# Reviewing a nanobody against a Bosea DUF4326 protein

An aspartate at the end of a helix, flanked by a tryptophan and several leucines, marked the binding site on this DUF4326 domain-containing protein from Bosea.

Target sequence: MSAPIRLQLSRRKGFDLQAVSQATNGLDAINVARPSILGNPFIVGTHGTRAECVRLFLAICDGLVPLTLGDGVFEAARAYPYVVEAQTRRLKGKNLACWCTRPKPGEADLCHAAVLLGWVNNDDVETRRAALLPICEAVR

Starting nanobody, numbered sequentially rather than by an antibody scheme: DVQLQESGGGLVQAGGSLRLSCAASGSSISRYIAGWWRQAPGKEREFVARIGRLGSTYLADSVKGRFTISIDSAENTLALQMNRLKPEDTAVYYCFAELGDSYWGQGTQVTVSS

All structures and outcomes here were computed, and none was checked by experiment.

The aspartate, target Asp62, initially formed hydrogen bonds with Arg53, Leu54 and Ser56 in the binder's CDR2 loop. Binder Arg31 and Arg53 made salt bridges to target Glu85, while Leu99 in CDR3 lay against target Pro81, Tyr82 and Glu85.

## 1. L54Q

The L54Q variant was predicted to bind about as well as the starting design, which was retained. Like leucine, glutamine lay against target Asp62, Trp119, Arg128 and Leu132. A backbone hydrogen bond to target Arg129 disappeared, perhaps offset by new ones from binder Ser73 to target Val125 and Glu126.

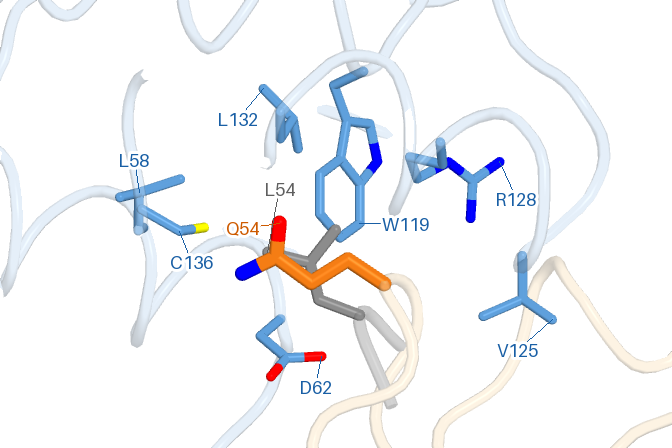
L54Q beside target Asp62, Trp119 and Leu132, with the old side chain gray, the new one orange and target residues blue. Each close-up shows one of several predicted models, with close polar atoms joined by dashes; the discussion ignores those that don't recur across predictions.

## 2. S30R and R50Y

Together, S30R and R50Y weakened the predicted interaction. Ser30 in CDR1 had touched target Val125, and Arg50 in CDR2 had touched target Leu64. The variant could not be placed reliably on the target, so neither replacement could be singled out.

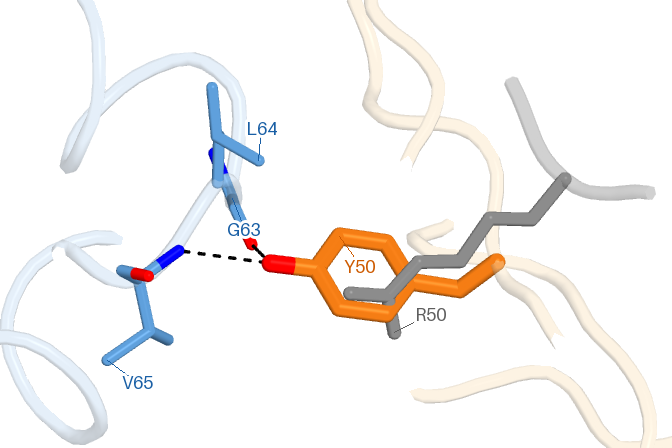
R50Y near target Gly63, Leu64 and Val65.

## 3. G100R

G100R greatly improved predicted affinity and gave the best design so far. Glycine in CDR3 had only grazed target Tyr82, whereas arginine rested against it, probably helping because a long, cationic side chain suits an aromatic ring. Binder Arg31 and Leu54 also gained packing against target Glu85 and Arg129, respectively.

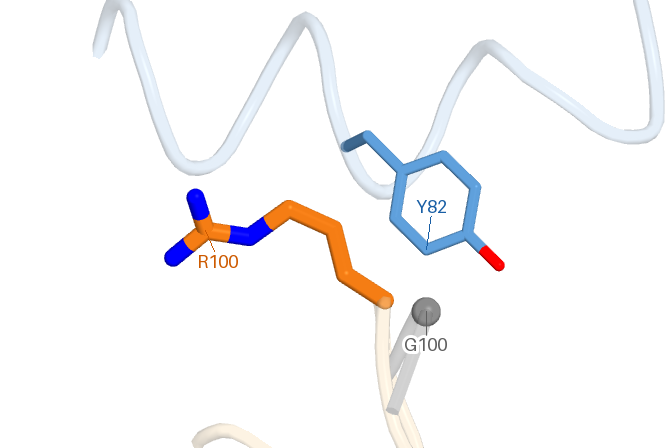
G100R beside target Tyr82.

## 4. R53S

Predicted affinity after R53S was reduced relative to the G100R design. Serine preserved the bond between the binder's backbone and that of target Asp62, but lost the salt bridge to Glu85 and the packing against Asp62 and Pro81. It may have been too small to cover this surface.

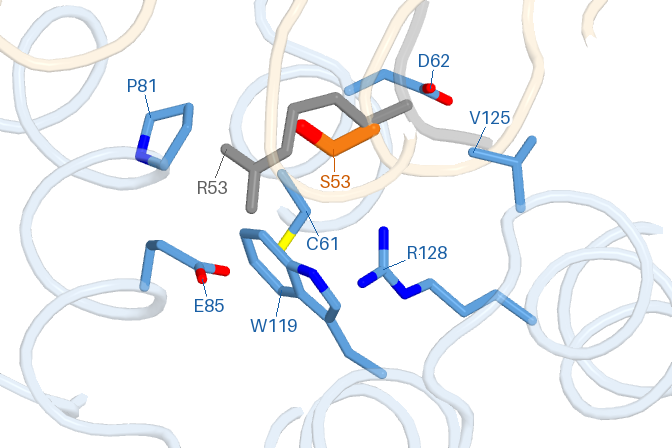
R53S among target Asp62, Pro81, Glu85 and Trp119.

## 5. S30F

The S30F variant was expected to bind less avidly than the best design so far. In that design, binder Ser30 formed hydrogen bonds with the backbone of target Val125 and, through its own backbone, with Arg128. Phenylalanine lost these and lay across target Asp123, Asp124 and Val125, apparently a poor exchange on so acidic a stretch.

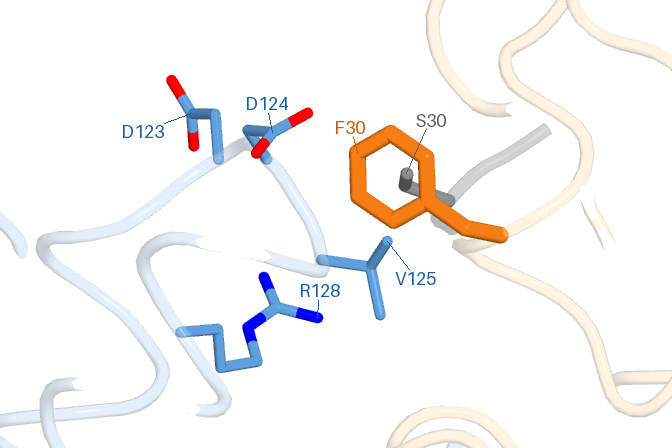
S30F beside target Asp123, Asp124, Val125 and Arg128.

## 6. S30R and G52A

Combining S30R with G52A weakened the modelled interaction sharply. Arginine touched target Val125 without serine's hydrogen bonds. Alanine pressed against target Asp62 and Leu64, where glycine had made little contact, and binder Ser56 lost its bond to Asp62. Crowding in CDR2 was plausible, though either replacement could have done the damage.

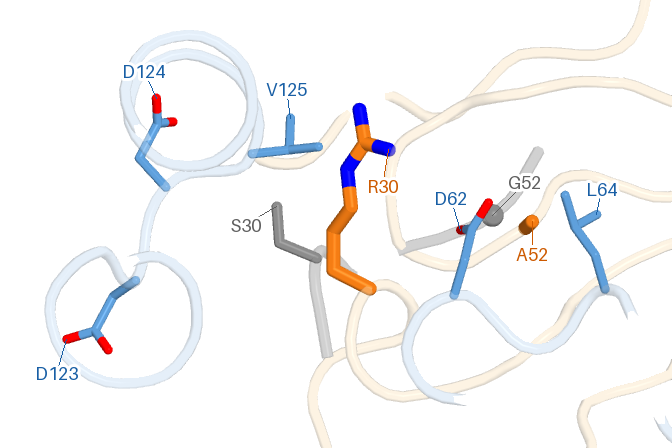
S30R and G52A with target Asp62, Leu64, Asp124 and Val125.

## 7. R53Q and R100Y

R53Q with R100Y greatly lowered predicted affinity. The binder's Arg53 had reached target Asp62, Pro81, Glu85 and Trp119, and its Arg100 had covered Tyr82. No dependable arrangement of the new complex emerged to show which change mattered more.

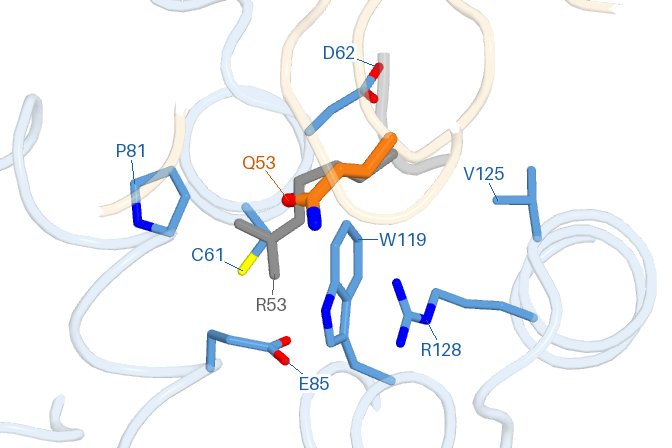
R53Q near target Asp62, Pro81, Glu85 and Trp119.

## 8. L54E

Computed affinity after L54E fell steeply, and the binder's placement became uncertain. Leucine had nestled among target Asp62, Trp119, Arg128, Arg129 and Leu132. Since the similarly shaped glutamine had been tolerated in the starting design, the likely problem was a negative charge partly buried beside Asp62.

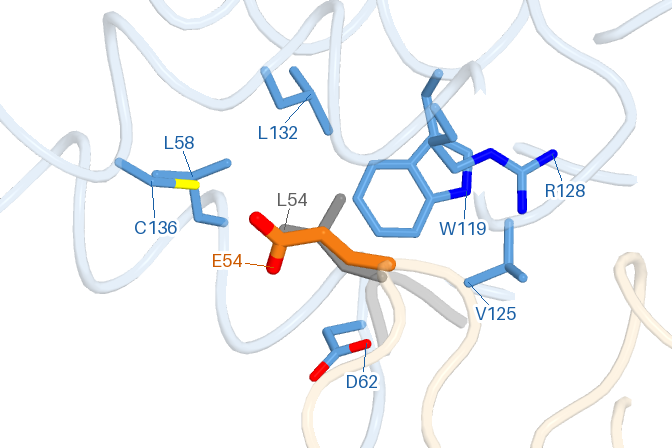
L54E among target Asp62, Trp119, Arg128 and Leu132.

## 9. S56E

The S56E variant was predicted to bind less tightly than the best design so far. Serine's hydrogen bond to target Asp62 was lost, and glutamate only skimmed Asp62 and Leu64. A carboxylate cannot replace a hydroxyl as a donor, and the aspartate may also have repelled it.

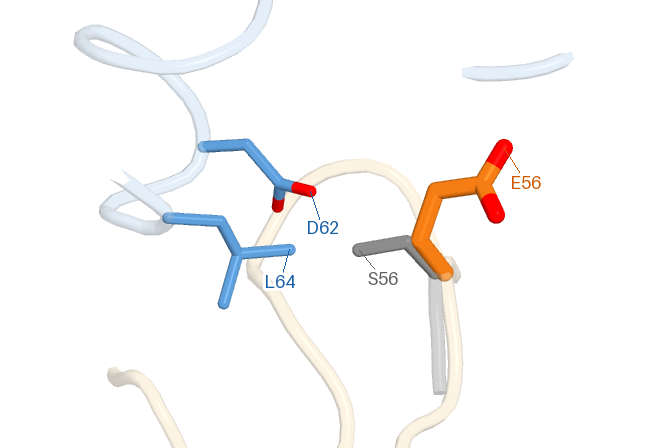
S56E beside target Asp62 and Leu64.

## 10. G52K and L54S

The joint effect of G52K and L54S was a much weaker predicted interaction, with no trustworthy bound structure. Lysine may not have fitted where glycine approached target Asp62, and serine may have left the space by target Trp119 and Leu132 unfilled. This design could not separate those explanations.

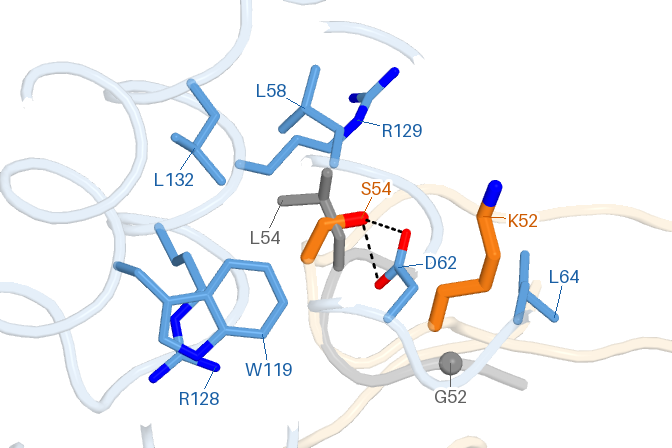
G52K and L54S with target Asp62, Leu64, Trp119 and Leu132.

## 11. L54Y and S56G

L54Y with S56G lowered expected affinity. Tyrosine extended to target Leu58 and Cys136 but lost the backbone bond to Arg129, while glycine bonded to target Asp62 through its backbone in place of serine's hydroxyl. Binder Arg31 and Arg53 also lost some packing, so the ring's wider reach apparently did not cover the combined cost.

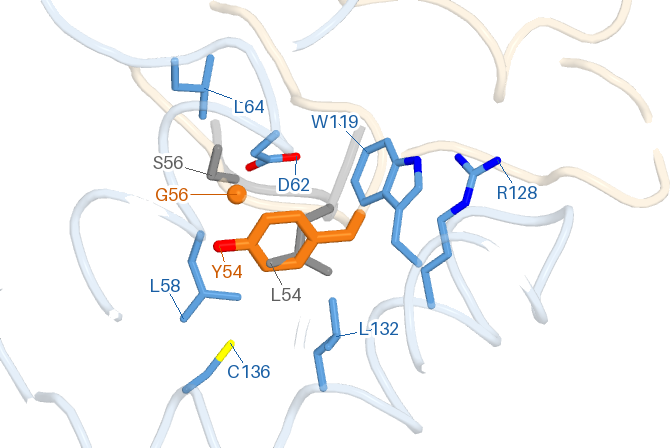
L54Y and S56G with target Leu58, Asp62, Trp119 and Cys136.

## 12. L99F

Predicted affinity after L99F improved, and the replacement joined G100R in the best design so far. Phenylalanine stayed against target Tyr82 and Glu85, gave up Pro81 and added a backbone hydrogen bond to Tyr82. The backbones of binder Gly55 and Ser56 gained bonds to target Asp62, suggesting a better seating of CDR2, even though binder Arg53 lost its salt bridge.

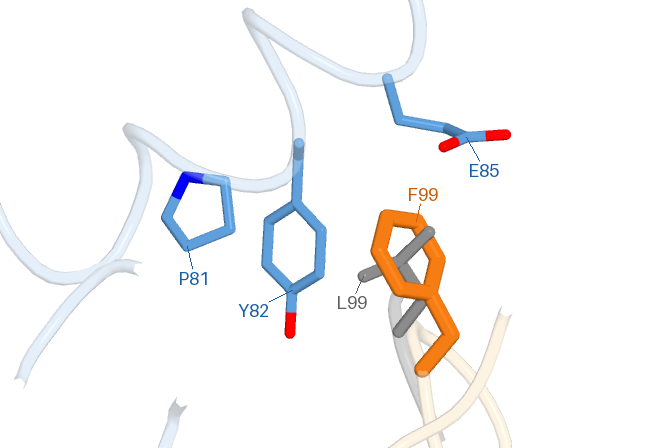
L99F beside target Pro81, Tyr82 and Glu85.

## 13. R53L and D101N

The variant with R53L and D101N was expected to bind more avidly than the best design so far, and took its place. Leucine lost arginine's contacts with target Cys61 and Pro81, but kept the backbone bonds to Asp62 and Arg128 and added packing against Asp62. With the salt bridge already gone, bulk may have mattered more than charge. Binder position 101 made no lasting target contact before or after, yet removing its charge could have contributed indirectly.

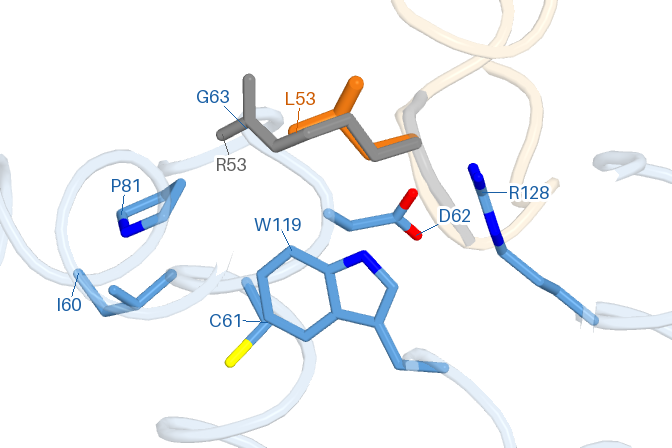
R53L among target Cys61, Asp62, Pro81 and Arg128.

## 14. S56P and R100L

Pairing S56P with R100L severely weakened the computed interaction. Proline touched target Asp62 but could not donate serine's hydrogen bond, and binder Gly55 lost its bond there too. Leucine still met target Tyr82, without arginine's charge. Either change might explain the decline.

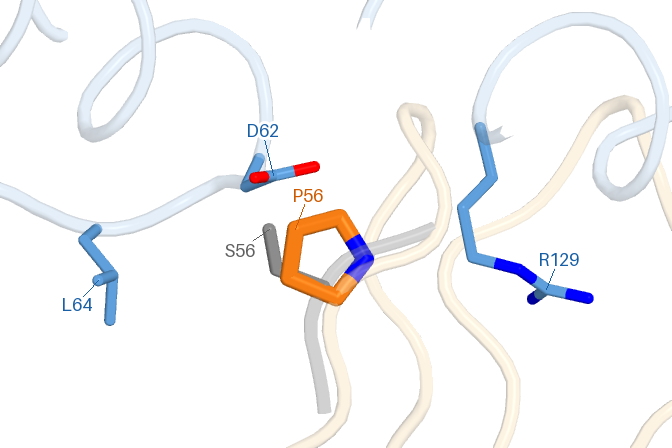
S56P near target Asp62, Leu64 and Arg129.

## 15. S30A and S56T

S30A with S56T greatly reduced predicted affinity. Alanine kept the backbone bond to target Arg128 but lost serine's hydrogen bond to Val125 and its packing against Asp124 and Val125. Threonine still bonded to target Asp62, although binder Leu53 lost its packing there. The missing hydroxyl at position 30 was a plausible cause, but threonine's added methyl could not be excluded.

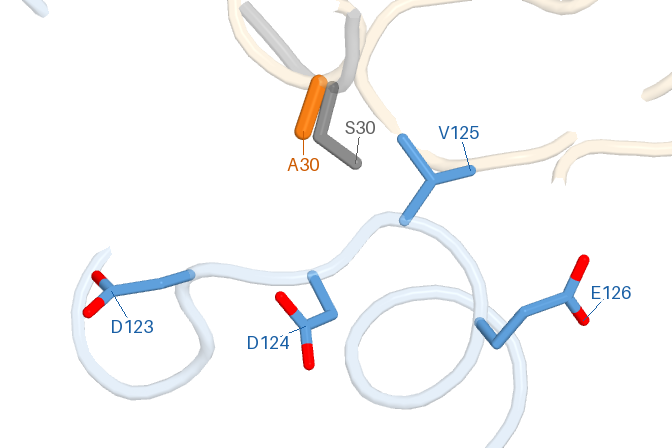
S30A beside target Asp123, Asp124, Val125 and Glu126.

## The final design and the target's preferences

Design 13 was the best overall, carrying R53L, L99F, G100R and D101N. Its interface was modelled with confidence, and it was predicted to bind far better than the start.

Final sequence: DVQLQESGGGLVQAGGSLRLSCAASGSSISRYIAGWWRQAPGKEREFVARIGLLGSTYLADSVKGRFTISIDSAENTLALQMNRLKPEDTAVYYCFAEFRNSYWGQGTQVTVSS

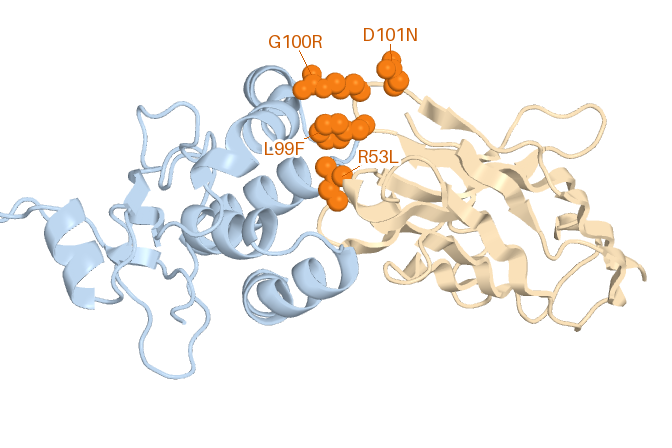
The final complex, with the target pale blue, the binder pale orange and the side chains that differ from the start as orange spheres.

The predictions favored a CDR2 that surrounded target Asp62 with hydrogen bonds from the backbone of binder positions 53 to 55 and from Ser56. Position 54 suited a medium-sized, uncharged side chain against target Trp119 and Leu132. Position 53 accommodated arginine or, alongside D101N, leucine, but fared worse with serine. In CDR3, the preference was for aromatic Phe99 and long, cationic Arg100 against target Tyr82. In CDR1, Ser30 supplied a hydroxyl to the backbone of target Val125, while Arg31, never varied, paired with target Glu85.

The predictions argued against acidic side chains at binder positions 54 and 56. Every design that replaced Ser30, Gly52 or Ser56 also fared worse, so keeping these small residues was favored, although much of that evidence, and all of it for Gly52, came from paired replacements.